Client: The target is a PadR-family DNA-binding transcriptional regulator from the Bacteroidota/Chlorobiota group: MKRTAIGEFEEMVLLMVLILQDEAYMISLQNELLEKANRSITMGALHTTLSRLEKKGLLSSEMGEPTKERGGRRKRIYQVSAAGKSELNTIKEMRKSLWDQVPQFALKFG

The starting design is a 70-residue minibinder: SIDFDDEDFSDEILAIVDAEFGEEFNAVYAAYLALEEEQGELTEEEDEEFYADLDTLDEAFEEWLEEYLS

Structure prediction before any mutation:
């Protein structure tokens, strides 16, 4: 049974877009997923995920201005929409609520 | 047709993209990177064509996945 509009990988991608801010483009997202989450992903799989998040209205994108960090060239920069931020907050609060209900002794016996 | 928006986007679907369309996606990216390296920057028309090619592959993948899941 699904309780959210997105899966775990989609959630991770939205978080990486927020972490990277105005530097969230294909190559930086691919690198961040590998560095921060140990997730190796192909360009195709990442592109498809970004495209679907955009179709769901959770992500948007625009052509960014050139910067030295991006090799001096324009890149498509992604942003998390208000709906995307709302979905992330819903997931975060649900997990926090469940964790708050775990008795501390249950973790210490493990 | 299969509505992707009704299902979690799972590791299984990601693996299917790689298995069935990985070479095509990689070829589009490789051409873009090679062209950028050769000329220093892409024109606006080349950037638009690059994203149009990716959109075409996304549409082809969605159509393929619809049949695969049926």
């Amino acid at each position: 049974m699904k309780r959210t509009a997105i899966g775990e990988f989609e959630e991770m991608v939205l978080l990486m877009v927020l972490i990277l801010q105005d530097e969230a483009y294909m190559i930086s997202l691919q690198n961040e997923l590998l560095e921060k989450a140990n997730r190796s992903i192909t360009m195709g799989a990442l592109h498809t995920t970004l495209s679907r998040l955009e179709k769901k209205g959770l992500l948007s994108s625009e052509m960014g201005e050139p910067t030295k960090e991006r090799g001096g060239r324009r890149k498509r920069i992604y942003q998390v929409s208000a709906a995307g931020k709302s979905e992330l907050n819903t997931i975060k609060e649900m997990r926090k609520s469940l964790w708050d209900q775990v008795p501390q002794f249950a973790l210490k016996f493990g | 047709s299969i509505d992707f928006d009704d299902e979690d986007f799972s590791d299984e679907i990601l693996a299917i993209v790689d298995a069935e369309f990985g070479e095509e996606f990689n070829a589009v990216y490789a051409a873009y990177l090679a062209l950028e390296e050769e000329q220093g920057e892409l024109t606006e028309e080349e950037d638009e064509e690059f994203y149009a090619d990716l959109d075409t592959l996304d549409e082809a993948f969605e159509e393929w996945l619809e049949e695969y899941l049926s």

How does it sit?

Consultant: All the structures and binding effects here are computed predictions, not laboratory measurements. On the binder's first helix, L14 lies against target F9 and A45, V17 against G44 and A45, F25 against G44, and Y29 against M26 and M43, while D18 hydrogen-bonds to target T42. On its second helix, Y51 meets target R76, L54 and D58 meet H47, and E62 forms a salt bridge with K55.

Client: With that design as the reference, what do F25K and D55E do?

Consultant: The variant scores below the reference and is dropped. Binder F25 covers target G44, whereas binder D55 has no steady partner. Glycine leaves backbone exposed for a ring to lie on, so lysine may be a poor replacement, but the variant has no reliable pose to confirm this.

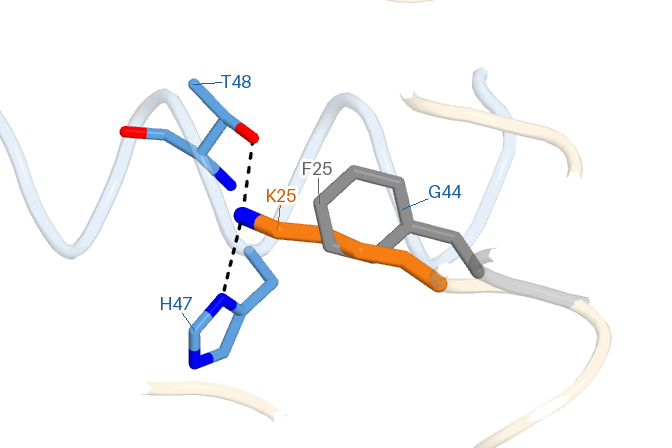
F25K near target G44, H47 and T48, with the old side chain gray, the new one orange and target residues blue. Here and below, any dashes link polar atoms that lie close in one sampled model; only those that persist from model to model count as bonds in the text.

Client: What about D11E, L14K and Y51L?

Consultant: They are predicted to destabilize the complex, so the reference stands. Binder D11 only grazes target R39, but L14K puts a charge where leucine meets nonpolar target F9 and A45, and Y51L removes the ring against target R76. Either could be responsible, though the new placement is uncertain.

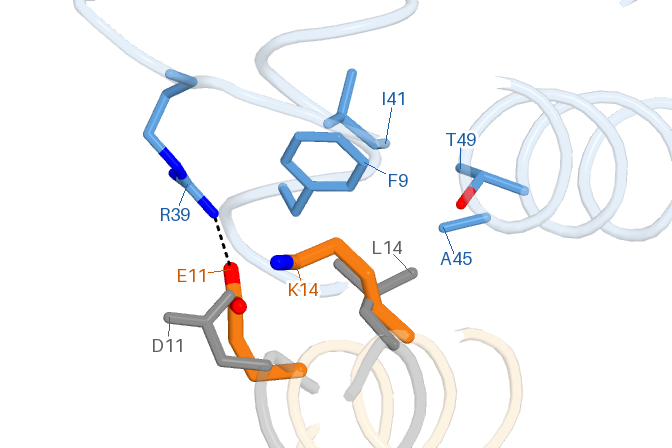
L14K and D11E with target F9, R39, I41, A45 and T49.

Client: And D18E with L54T?

Consultant: This pair scores below the reference too, and cannot be placed confidently. Glutamate may overshoot the hydrogen bond from binder D18 to target T42, while threonine offers less nonpolar surface than leucine to target H47.

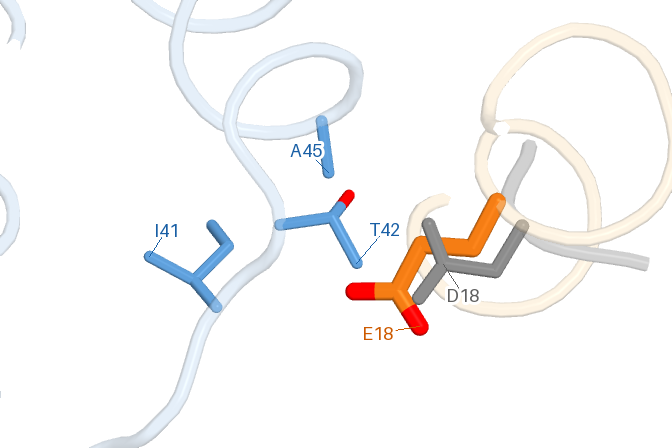
D18E beside target I41, T42 and A45.

Client: How do Y29W and D58V fare?

Consultant: They score above the reference, and both carry forward. Binder W29 keeps target M26 and M43, and its larger ring also reaches I27. Binder position 58 trades a hydrogen bond with target H47 for packing against T48 and S51. Added nonpolar contact plausibly helps, though neither substitution can be credited alone.

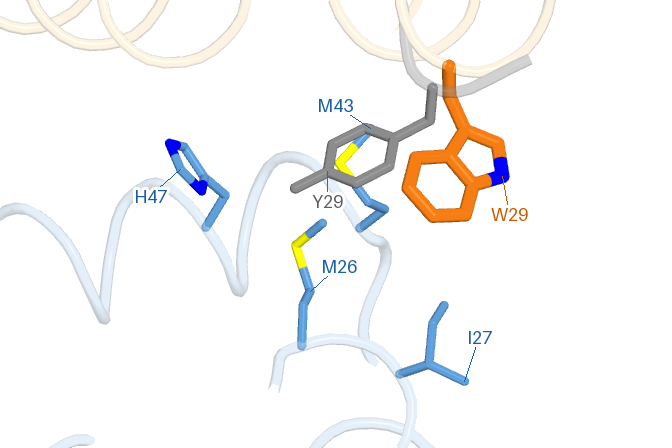
Y29W among target M26, I27, M43 and H47.

Client: What happens with E44L and D47Y?

Consultant: They are predicted to stabilize the complex, making a new reference. Early in the binder's second helix, L44 replaces a salt bridge to target R74 with packing against M63 and R74. Binder Y47 lies against the same residues and hydrogen-bonds to the R74 backbone, where aspartate only brushes the target loop. Binder Y51 also gains target H47. Covering the methionine and arginine's hydrocarbon stem may outweigh the lost charge pair.

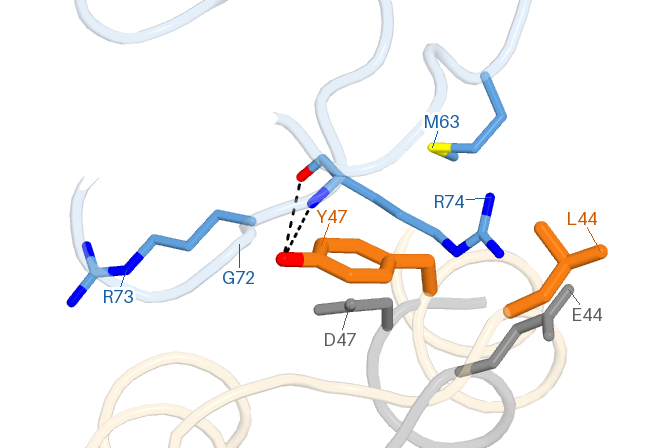
D47Y and E44L with target M63, G72, R73 and R74.

Client: What about Y47F and Y51V?

Consultant: The variant scores far below the reference and is discarded. Its pose is unresolved, but phenylalanine lacks the hydroxyl that can bond to the target R74 backbone. Valine is probably too short to replace binder Y51 across target H47, M63 and R76.

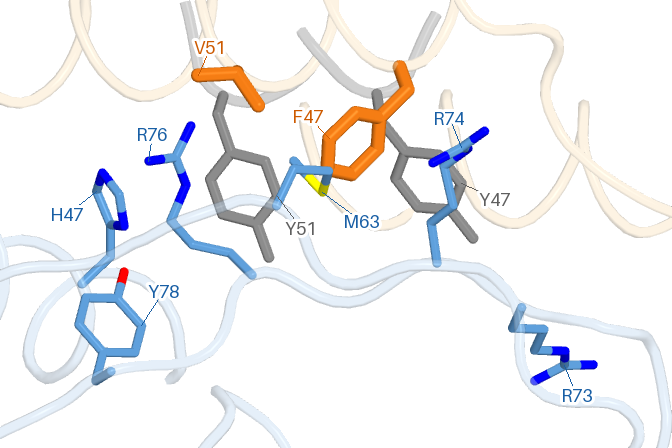
Y51V and Y47F laid onto the earlier design's pose, near target H47, M63, R74 and R76.

Client: And V17G, E23D and L44K?

Consultant: They are predicted to destabilize the complex greatly, leaving no dependable pose. Glycine removes the binder side chain now touching target T48 and tends to loosen helices. L44K brings a positive charge toward target R74, which may repel it. Binder E23 has no lasting contact to lose.

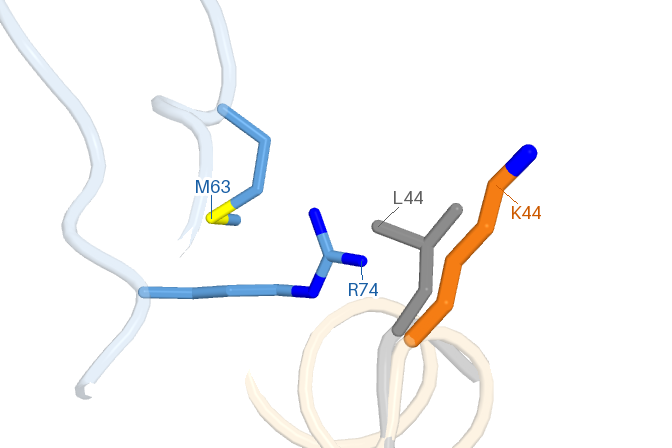
L44K laid onto the earlier design's pose, beside target M63 and R74.

Client: What do F4I and T56A do?

Consultant: This variant scores above the reference and replaces it. Unlike F4, binder I4 engages target R52 through a backbone hydrogen bond, as binder E7 now does, and binder D8 bonds to the target G7 backbone. Binder position 56 stays without steady contact, while L44 loses target R74 and F61 loses target T48. The binder's opening loop may simply settle better, since the isoleucine side chain shows no packing on the target.

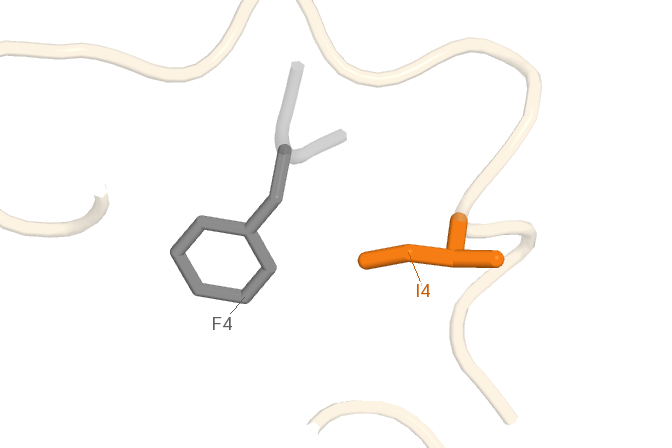
F4I with the old binder laid onto the new pose and no target residue close enough to draw.

Client: How about L14N, V17N and E62L?

Consultant: They score far below the reference, and the binder's placement becomes uncertain. The asparagines put polar groups by the nonpolar patch around target F9 and A45, and leucine cannot keep binder E62's salt bridges to target R52 and K55. Both mismatches could contribute.

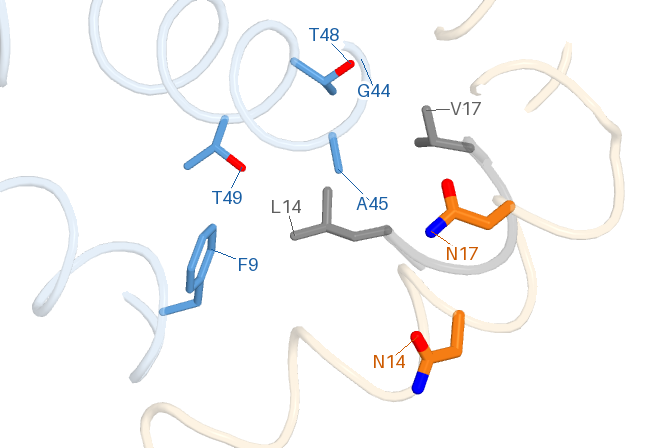
L14N and V17N laid onto the earlier design's pose, with target F9, G44, A45, T48 and T49.

Client: What comes of D5Y and V58S?

Consultant: They are predicted to destabilize the complex and are not kept. Binder position 5 only skims target R52 and K56 either way. Binder S58 still touches target T48 and adds a hydrogen bond to it, but loses S51. Elsewhere, some packing is gained while the opening loop loses bonds to target K56 and G7. As with aspartate, a hydrogen bond from position 58 may be worth less than valine's packing.

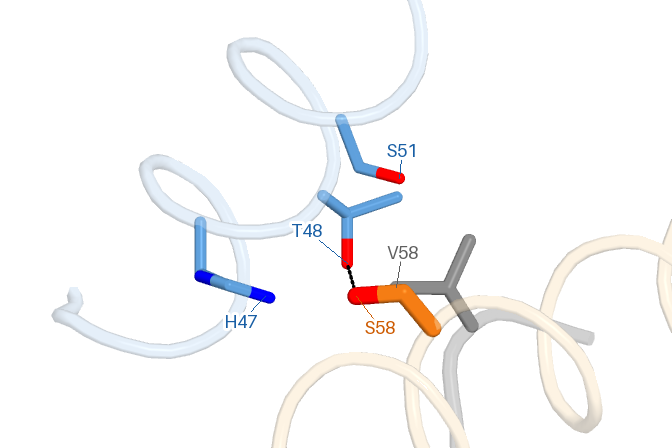
V58S beside target H47, T48 and S51.

Client: And I4E with V17T?

Consultant: That variant scores far below the reference. Binder positions 4 and 7 lose their backbone hydrogen bonds to target R52, and binder F9 leaves target T48, although binder F61 regains it. Binder T17, like valine, only grazes target G44, A45 and T48. A disturbed opening loop is a plausible cause, perhaps from adding charge to an already acidic stretch.

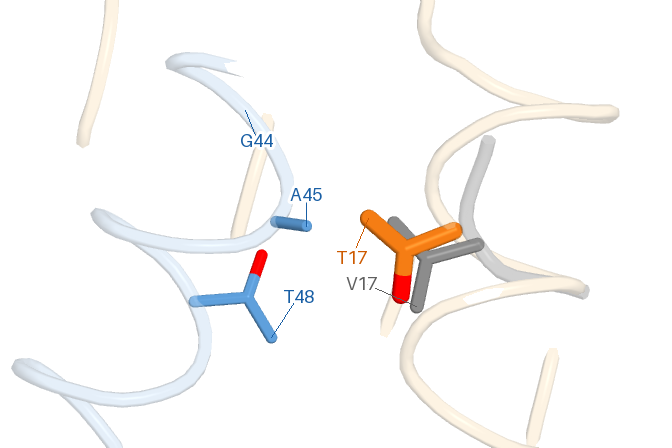
V17T near target G44, A45 and T48.

Client: What about L14M and D18Q?

Consultant: They are predicted to destabilize the complex severely, and no trustworthy pose emerges. Methionine is nonpolar but may fit target F9 and A45 less well than branched leucine. Glutamine, like glutamate earlier, lengthens the side chain facing target T42, suggesting that aspartate's short reach matters.

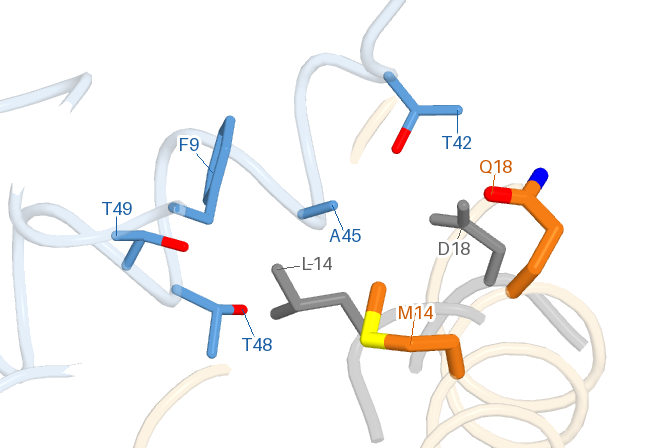
L14M and D18Q laid onto the earlier design's pose, with target F9, T42, A45, T48 and T49.

Client: How do E7V and Y47D fare?

Consultant: They score above the reference and are adopted. Binder V7 keeps the backbone bond to target R52 but gives up contacts with R3 and K56. Aspartate, back at binder position 47, now retains tyrosine's contacts and adds a salt bridge to target R74. The backbones of binder L42 and T43 also bond to R74, and L42 to target G72, while binder D8 loses target G7 and W29 loses target M26. Since D47 hardly engages earlier, its value seems to depend on its surroundings, possibly including binder L44.

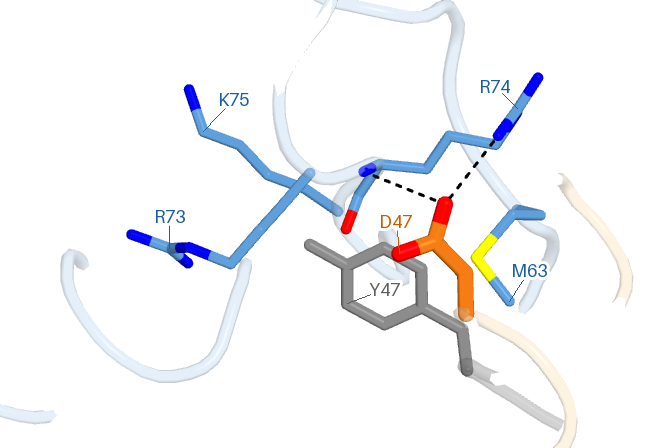
Y47D with target M63, R73, R74 and K75.

Client: What do L42V and E48D do?

Consultant: The pair scores below the reference, which stays. Binder V42 rests against target R73 but loses the backbone bonds to G72 and R74. Binder T43's bond and D47's salt bridge to R74 go too, while binder position 48 remains marginal near target M63. Valine's branching close to the backbone may reshape the loop between the helices.

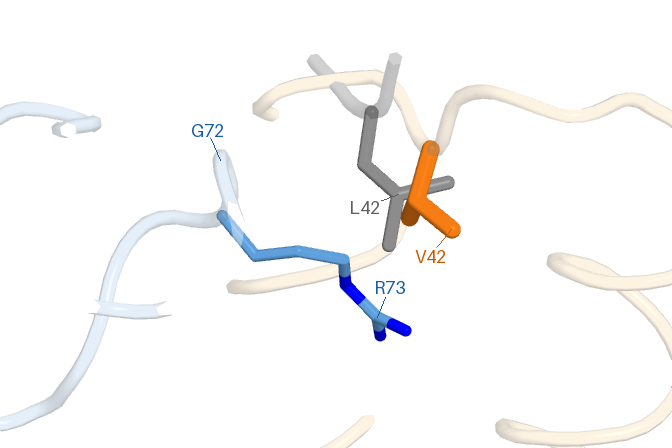
L42V beside target G72 and R73.

Client: And D11E with F25A?

Consultant: They are predicted to destabilize the complex strongly. Binder E11 keeps the salt bridge that D11 now makes with target R39, but binder A25 scarcely reaches target G44. Binder L42 and T43 lose their backbone bonds, though W29 regains target M26. Together with F25K, this suggests that the ring helps seat the binder, although neither variant isolates it.

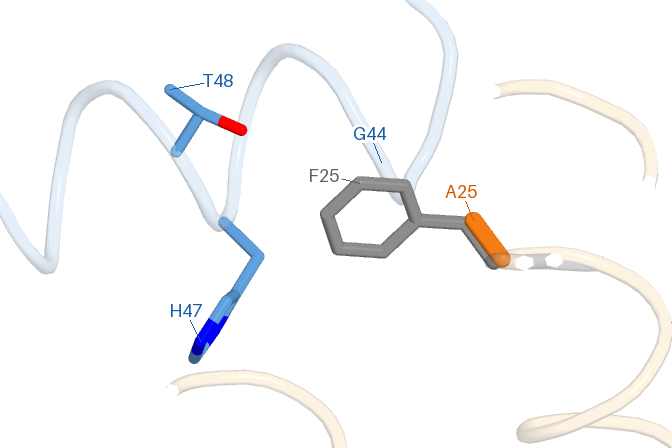
F25A near target G44, H47 and T48.

Client: What happens with I16L, E23D and L54M?

Consultant: They are predicted to stabilize the complex, and all are kept. Binder positions 16 and 23 have no steady contact before or after. Binder M54 retains target H47 and adds M43, and binder Y32 gains a hydrogen bond to the target R74 backbone. Methionine's longer, flexible reach is a reasonable explanation, but the other substitutions could act through the binder's fold.

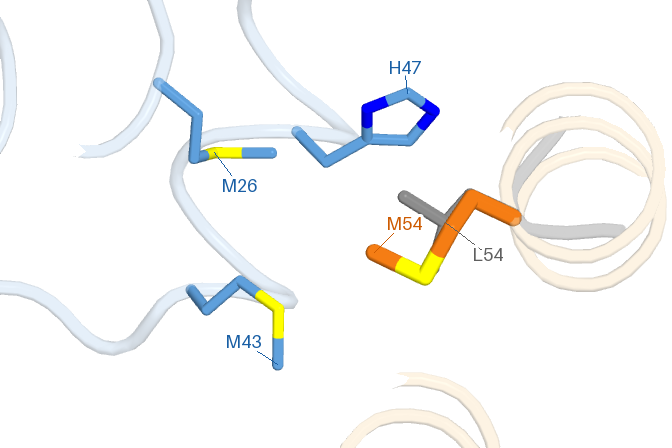
L54M with target M26, M43 and H47.

Client: Which design is best overall?

Consultant: That latest variant, which scores far above the start and has a confidently predicted interface. It carries F4I, E7V, I16L, E23D, Y29W, E44L, L54M, T56A and D58V: SIDIDDVDFSDEILALVDAEFGDEFNAVWAAYLALEEEQGELTLEEDEEFYADMDALVEAFEEWLEEYLS

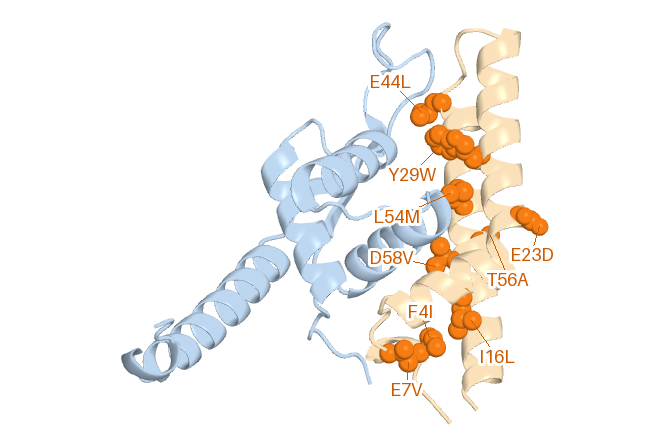
The whole final complex, with the target pale blue, the binder pale orange and side chains that differ from the start as orange spheres.

Client: So what does this target want from a binder?

Consultant: The predictions favor a nonpolar center: binder L14 against target F9 and A45, an aromatic F25 over G44, a large W29 against I27 and M43, a flexible M54 across M43 and H47, and a compact V58 by T48 and S51.

Around it, they favor a short binder D18 at target T42, and acidic side chains facing basic ones: binder D11 with target R39, D47 with R74, D55 with R76, and E62 with R52 and K55. Nonpolar L44 and aromatic Y51 on the binder cover target M63 and nearby arginines, while the binder's loops offer backbone hydrogen bonds to target R52, G72 and R74.

They disfavor losing the binder's rings at 25 and 51, polar residues at 14, 17 and 58, longer side chains at 18, lysine at 44, and changes that unsettle those loops. Because the substitutions come in groups, each single-position preference remains an inference.